# Mutating an antibody against a helix-turn-helix regulator

A methionine on one of the target's helices offers a long, flexible, hydrophobic side chain for a binder to surround. The target is a helix-turn-helix transcriptional regulator from the Terrabacteria group, and the binder is an antibody Fv.

Target sequence: MERPADLLSALGSDTRIKLLRELAERPLCVGMLAMRLGITQSAVSQHLTVLRNAGLVQSDKRGSYVHYSLTNDARERCLAALDEVLPVAHRREDRQ

Starting antibody: VH: DVQLKQSGPGLVQPSQSLSITCTVSGFSLTDYSVHWVRQSPGKGLEWLGVILEQGNLFYNAAFISRLTISKDNSKSQVFFKMNSLQANDTGIYYCGRAEDPIYIAYWGQGTSVTVSS VL: DIQMTQTTSSLSASLGDRVTISCRASQDIFEGLNWYQQKPDGTVKLLIYYADKLHSGVPSRFSGSGSGTDYSLTISNLEQEDIATYFCQQAYDIPFTFGGGTKLEIK

Structure prediction before any mutation:
Amino acid sequence: MERPADLLSALGSDTRIKLLRELAERPLCVGMLAMRLGITQSAVSQHLTVLRNAGLVQSDKRGSYVHYSLTNDARERCLAALDEVLPVAHRREDRQ
Amino acid sequence: DVQLKQSGPGLVQPSQSLSITCTVSGFSLTDYSVHWVRQSPGKGLEWLGVILEQGNLFYNAAFISRLTISKDNSKSQVFFKMNSLQANDTGIYYCGRAEDPIYIAYWGQGTSVTVSS
Amino acid sequence: DIQMTQTTSSLSASLGDRVTISCRASQDIFEGLNWYQQKPDGTVKLLIYYADKLHSGVPSRFSGSGSGTDYSLTISNLEQEDIATYFCQQAYDIPFTFGGGTKLEIK
Repeated sequence: MERPADLLSALGSDTRIKLLRELAERPLCVGMLAMRLGITQSAVSQHLTVLRNAGLVQSDKRGSYVHYSLTNDARERCLAALDEVLPVAHRREDRQ
Repeated sequence: DVQLKQSGPGLVQPSQSLSITCTVSGFSLTDYSVHWVRQSPGKGLEWLGVILEQGNLFYNAAFISRLTISKDNSKSQVFFKMNSLQANDTGIYYCGRAEDPIYIAYWGQGTSVTVSS
Repeated sequence: DIQMTQTTSSLSASLGDRVTISCRASQDIFEGLNWYQQKPDGTVKLLIYYADKLHSGVPSRFSGSGSGTDYSLTISNLEQEDIATYFCQQAYDIPFTFGGGTKLEIK
């Protein structure tokens, strides 16, 4: 069972939003993420740890590269957390 | 107009260092990254490294032990230094301004480098 | 490193012809592919970025296509100024490797 606060707090960073946008296009290694965001690899790794702990990203440690990508259910889980916090307003059922 | 003008030596002795200055105009080095690429008969075009607008550096691992890239934003200059040149380092060395840091839209005229005894 | 292969090293065509230059990557590069033109005097220009996007100021007779590992540059209605060597480059992972080039001559 995941808490909406944990998942939504992982999204509460401009840097982590940028990382997610980059990874939505294709898998990338830490070096390329650092280059595209204009920050250090250490900073990227720290943000990726937050995203990984929230279950939003995953890594593949094959060959010379470790590449990060979105988890298959990342979008679904974020939408579910948002729906729990901000549910769709009920519409009055008034006739048949 | 966007321009990158290169200076530096044409003939280098083996084991010596190569230094090239790329002087830019028409843009600020605080807004764009600059890449270095060389072209040699044996290896064709090779990407060497990049200095980002914030000053972060990325090098081709094959050159990282002997290559230094730096810049002076106020002088609009990017500096390229490669140590321990050998005959197979002969070629044309280019600097170039990247758009969206990964594609080189504007290239310098090139610096022809010959490594011989 | 990602290897980029241009199997055709030179090409001859007539003015007005349509020419296609191929480039293959050793792995998926997710359309992170650029095309460059190098004139005989050594001048280099960007033509296409992200596989199919035309750089500002480049004539519309140039177009790019492809995905995955297979990419191509098409030049329609060849003009004299198109005498050059054409290079692909992947921009997905460092080092950003280049193809070997395709030299285009007009007969």

The structures and binding effects here are model predictions, and experiments might show something different. Numbering runs sequentially along each chain.

At the start, that methionine, target Met35, touches heavy-chain Leu52, Phe58 and Ile102 and light-chain Ile94 and Phe96. Light-chain Phe30 and Tyr92 lie along the target loop from Arg26 to Leu28. Each variant is made from the incumbent, the best design so far.

1. What does heavy-chain Leu52Tyr/light-chain Tyr92Leu do? It brings a large predicted loss. In the incumbent, Leu52 rests against target Met35, while Tyr92 covers target Arg26, Pro27 and Leu28 and hydrogen-bonds to the Pro27 backbone. The variant cannot be placed reliably on the target, so its contacts are unknown, and neither mutation can be singled out.

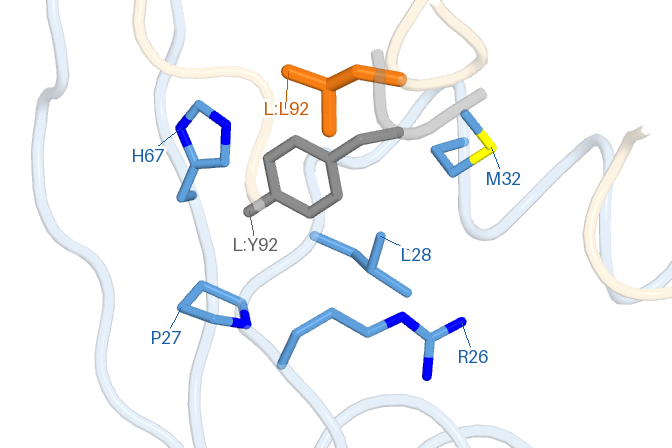
Light-chain Tyr92Leu, with the old side chain gray, the new one orange, and target residues including Arg26, Pro27 and Leu28 blue. Only one of the repeated predictions is pictured each time, with dashes for its possible hydrogen bonds; the text follows the consensus of the predictions, so the two can differ.

2. How does light-chain Tyr92Glu fare? It is predicted to be damaging. The glutamate leaves the Pro27 loop, touching target Tyr65 and hydrogen-bonding to target His67. The antibody shifts, and light-chain Phe30 loses the loop too. New heavy-chain salt bridges to target Arg36 apparently do not compensate.

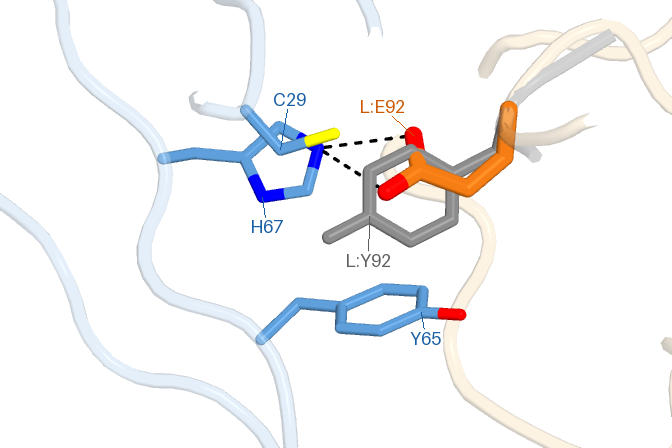
Light-chain Tyr92Glu near target Cys29, Tyr65 and His67, with the old binder laid onto the new pose.

3. What comes of adding a hydroxyl with light-chain Phe30Tyr? The mutation is predicted to be tolerated, and the incumbent stays. Either ring lies against target Arg26 and Pro27, suggesting that the hydroxyl adds little.

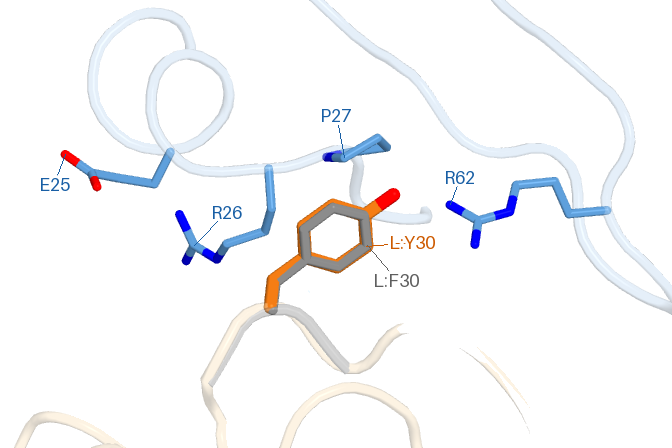
Light-chain Phe30Tyr beside target Glu25, Arg26, Pro27 and Arg62.

4. What about light-chain Tyr92Asp? The result is a predicted loss. Aspartate gives up the Pro27 loop and hydrogen-bonds to target His67, while light-chain Asp93 loses its own bond to that histidine. Like glutamate, it seems a poor substitute for a broad ring that spans the loop.

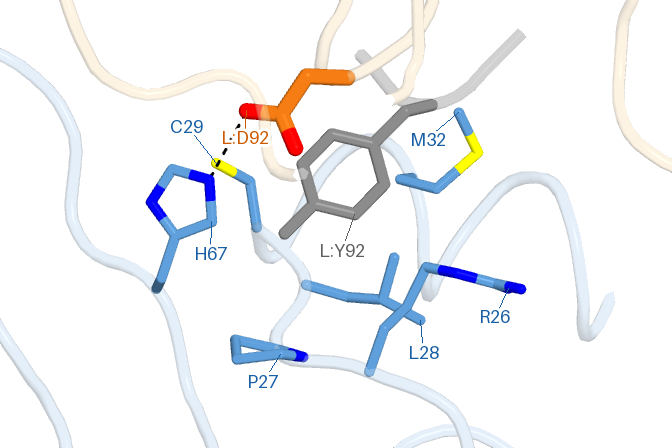
Light-chain Tyr92Asp with target Arg26, Pro27, Leu28 and His67.

5. Does heavy-chain Leu52Asp/light-chain Tyr92Ser change the picture? It is predicted to be severely damaging. No dependable bound structure emerges. A charge beside hydrophobic target Met35 could be costly, as could replacing the ring on the Pro27 loop with a small serine, but the effects cannot be separated.

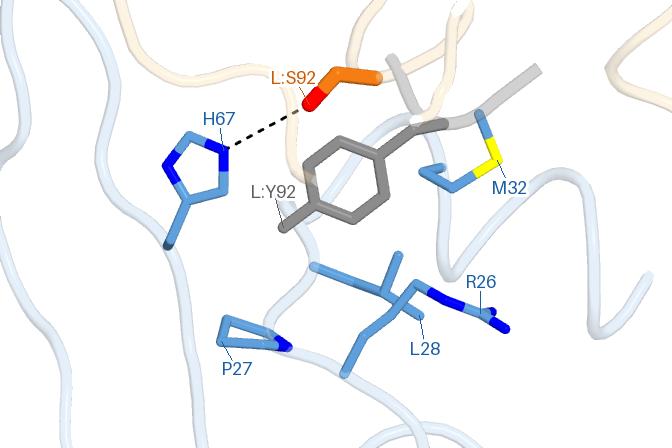
Light-chain Tyr92Ser with target Arg26, Pro27 and Leu28.

6. Where does heavy-chain Leu52Ser/light-chain Phe30Ile lead? It leads to a large predicted loss. The original leucine touches target Met35, and the phenylalanine touches target Arg26 and Pro27. Smaller side chains may weaken both patches, although the variant's placement is too uncertain to show this.

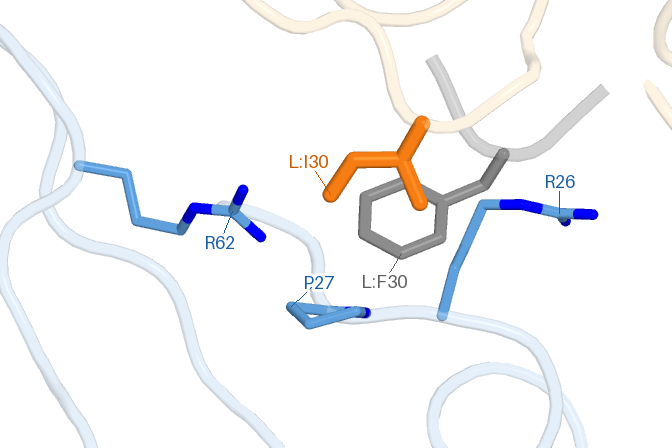
Light-chain Phe30Ile near target Arg26, Pro27 and Arg62.

7. What happens with heavy-chain Phe58Ala/light-chain Ala91Phe? The predicted loss is large. Alanine removes a ring that covers target Gly31, Ala34 and Met35, while phenylalanine adds bulk where Ala91 only grazes target Met32 and Arg36. A cavity and crowding are both plausible, but there is no reliable complex to inspect.

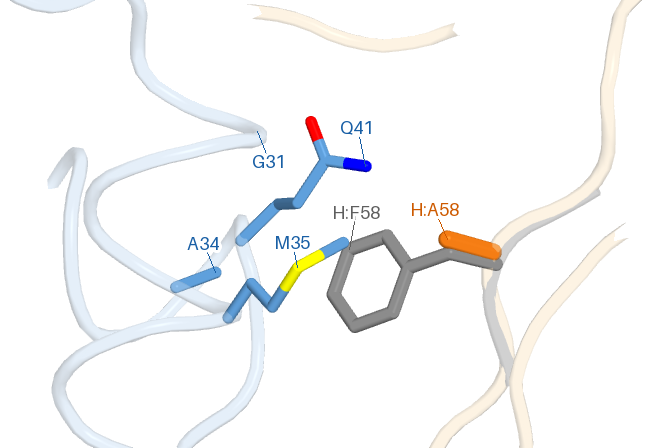
Heavy-chain Phe58Ala near target Gly31, Ala34 and Met35, with the variant laid onto the earlier pose.

8. Is light-chain Phe30Leu a useful exchange? It is predicted to be damaging. Leucine keeps target Pro27 but trades Arg26 for His67. The antibody moves, and light-chain Tyr92 loses both its Arg26 contact and its bond to the Pro27 backbone. Since tyrosine is tolerated at position 30, a flat ring there probably helps seat the loop.

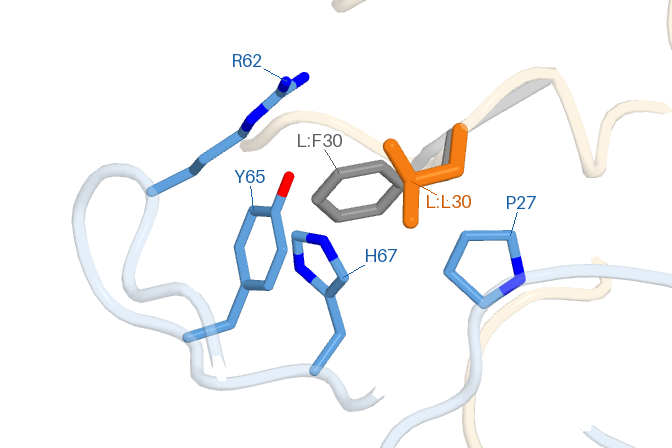
Light-chain Phe30Leu near target Pro27, Tyr65 and His67, with the old binder laid onto the new pose.

9. How does light-chain Tyr92Trp/Ile94Lys compare? This pair is predicted to be strongly damaging. Tryptophan enlarges the ring at the Pro27 loop, and lysine puts a charge where isoleucine meets target Met32 and Met35. Either could disturb the fit, and the new contacts cannot be established.

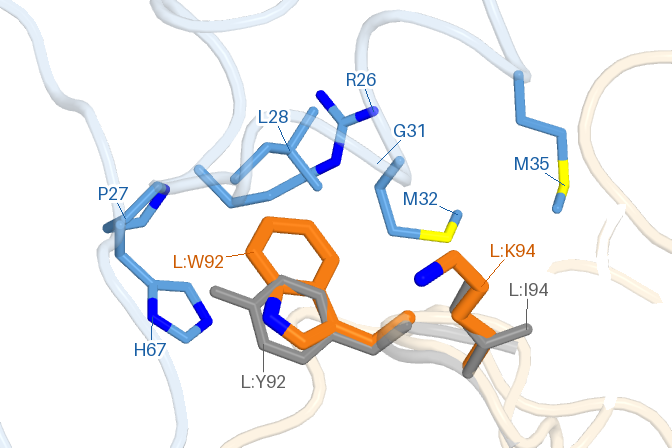
Light-chain Tyr92Trp/Ile94Lys near target Pro27, Met32 and Met35, with the variant laid onto the earlier pose.

10. What follows from light-chain Tyr92Asp/Phe96Tyr? A predicted loss follows. Tyr96 keeps the phenylalanine's contacts with target Met32 and Met35, while Asp92 again trades the loop for target His67, and the antibody shifts. Tyr92Asp is damaging alone, so it may account for the result.

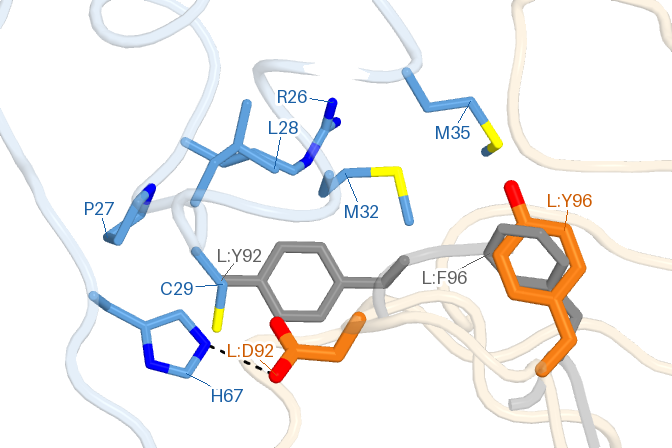
Light-chain Tyr92Asp/Phe96Tyr with target Pro27, Met32, Met35 and His67.

11. Does heavy-chain Gln54Lys matter? It is predicted to be neutral, and the incumbent is kept. Both side chains merely brush target Gly38, so the added charge probably has little to act on.

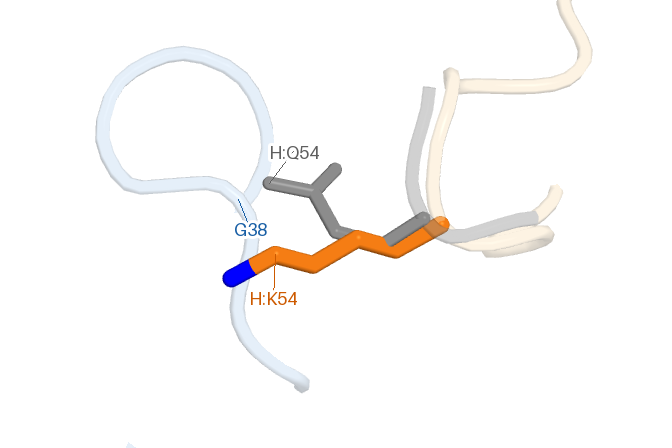
Heavy-chain Gln54Lys beside target Gly38.

12. What is the effect of heavy-chain Phe58Arg/light-chain Tyr92Phe? It gives a predicted loss. Arginine keeps target Met35 and hydrogen-bonds to the target Ala34 backbone, but loses Gly31. Phe92 moves from the Pro27 contact to target Cys29 and His67 as the antibody repositions, and light-chain Phe30 also leaves the loop. Losing that patch may be the cost, though either mutation could cause it.

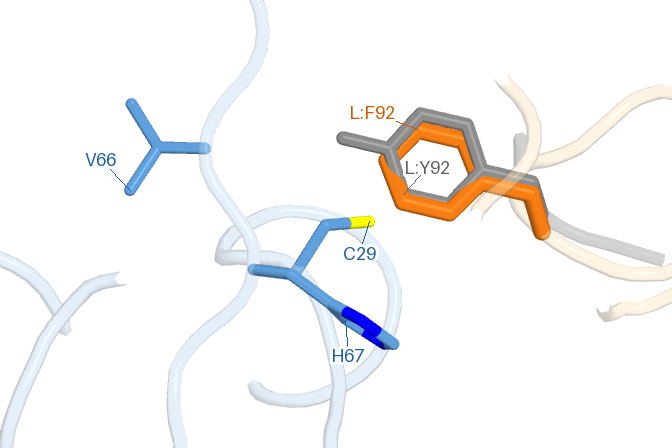
Light-chain Tyr92Phe near target Cys29, Val66 and His67, with the old binder laid onto the new pose.

13. How does heavy-chain Asn56Ile fare? It is predicted to be advantageous, and this variant becomes the incumbent. Asparagine hydrogen-bonds to the backbone of target Ile39, whereas isoleucine nestles against Ile39 and Thr40. Light-chain Tyr92 also gains contact with target His67. Hydrophobic packing appears to be worth more here than the hydrogen bond it replaces.

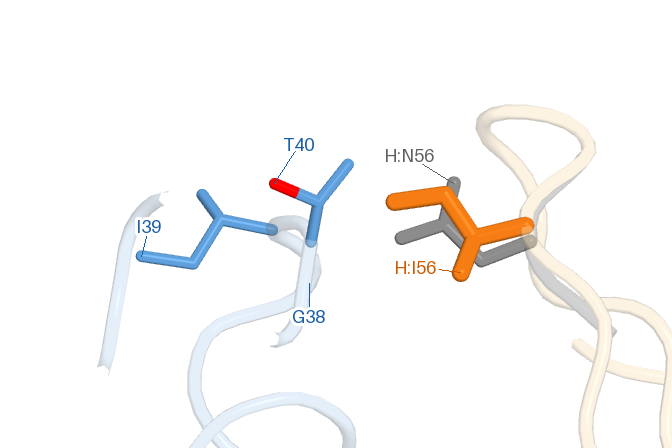
Heavy-chain Asn56Ile with target Gly38, Ile39 and Thr40.

14. What does heavy-chain Pro101Asn/light-chain Ala91Asp do? It yields a predicted gain, and both mutations join Ile56 in the incumbent. Proline leans on target Arg36, whereas asparagine touches target Met35 and hydrogen-bonds to its backbone. Heavy-chain Trp47 and Val50 now reach Met35 as well, and heavy-chain Leu52 replaces Gln54 against target Gly38. Light-chain position 91 only skims target Met32 and Arg36 before and after. Closer enclosure of Met35 may explain the gain, but neither mutation is tested alone.

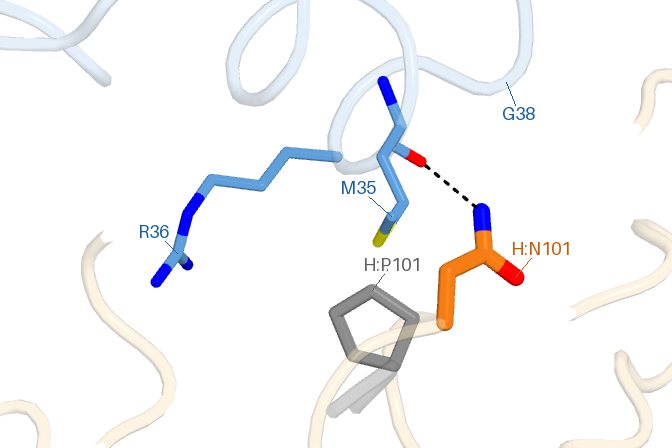
Heavy-chain Pro101Asn with target Met35, Arg36 and Gly38.

15. What about heavy-chain Asn101Tyr/light-chain Tyr92His? It is predicted to be highly damaging, so the incumbent stands. Tyr101 scarcely reaches target Met35, and His92 makes only glancing contact with the Pro27 loop. Both hydrogen bonds to the target backbone disappear, as does the contact between heavy-chain Trp47 and Met35. Loosening two patches together probably explains the size of the loss.

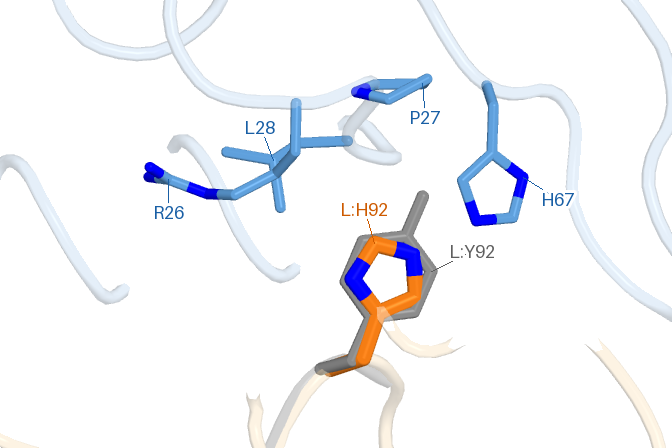
Light-chain Tyr92His with target Arg26, Pro27, Leu28 and His67.

The best design overall is variant 14, which carries heavy-chain Asn56Ile/Pro101Asn and light-chain Ala91Asp. It shows a large predicted gain over the start, and its interface is modelled with confidence.

Final antibody: VH: DVQLKQSGPGLVQPSQSLSITCTVSGFSLTDYSVHWVRQSPGKGLEWLGVILEQGILFYNAAFISRLTISKDNSKSQVFFKMNSLQANDTGIYYCGRAEDNIYIAYWGQGTSVTVSS VL: DIQMTQTTSSLSASLGDRVTISCRASQDIFEGLNWYQQKPDGTVKLLIYYADKLHSGVPSRFSGSGSGTDYSLTISNLEQEDIATYFCQQDYDIPFTFGGGTKLEIK

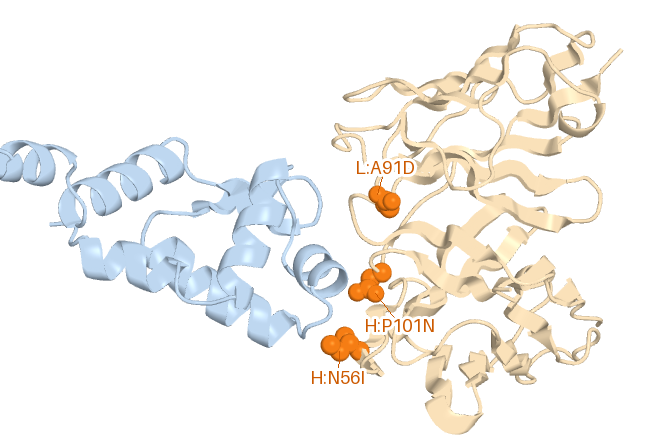
The final complex, with the target pale blue, the binder pale orange, and the side chains that differ from the start as orange spheres.

The predictions favor a hydrophobic enclosure for target Met35, built from heavy-chain Trp47, Val50, Leu52, Phe58 and Ile102 and light-chain Ile94 and Phe96. Heavy-chain Asn101, introduced together with light-chain Asp91, adds a small polar side chain that bonds to the methionine's backbone. Beside target Ile39 and Thr40, a branched hydrophobic residue is preferred to asparagine at heavy-chain position 56.

At the target's Pro27 loop, the predictions favor an aromatic ring at light-chain position 30 and tyrosine at 92, with light-chain Asp93 bonding to target His67. They disfavor acids at 92 and leucine at 30, even when salt bridges appear elsewhere. Small or charged replacements at heavy-chain 52 and 58, and lysine at light-chain 94, also look best avoided, although that evidence comes only from paired mutations.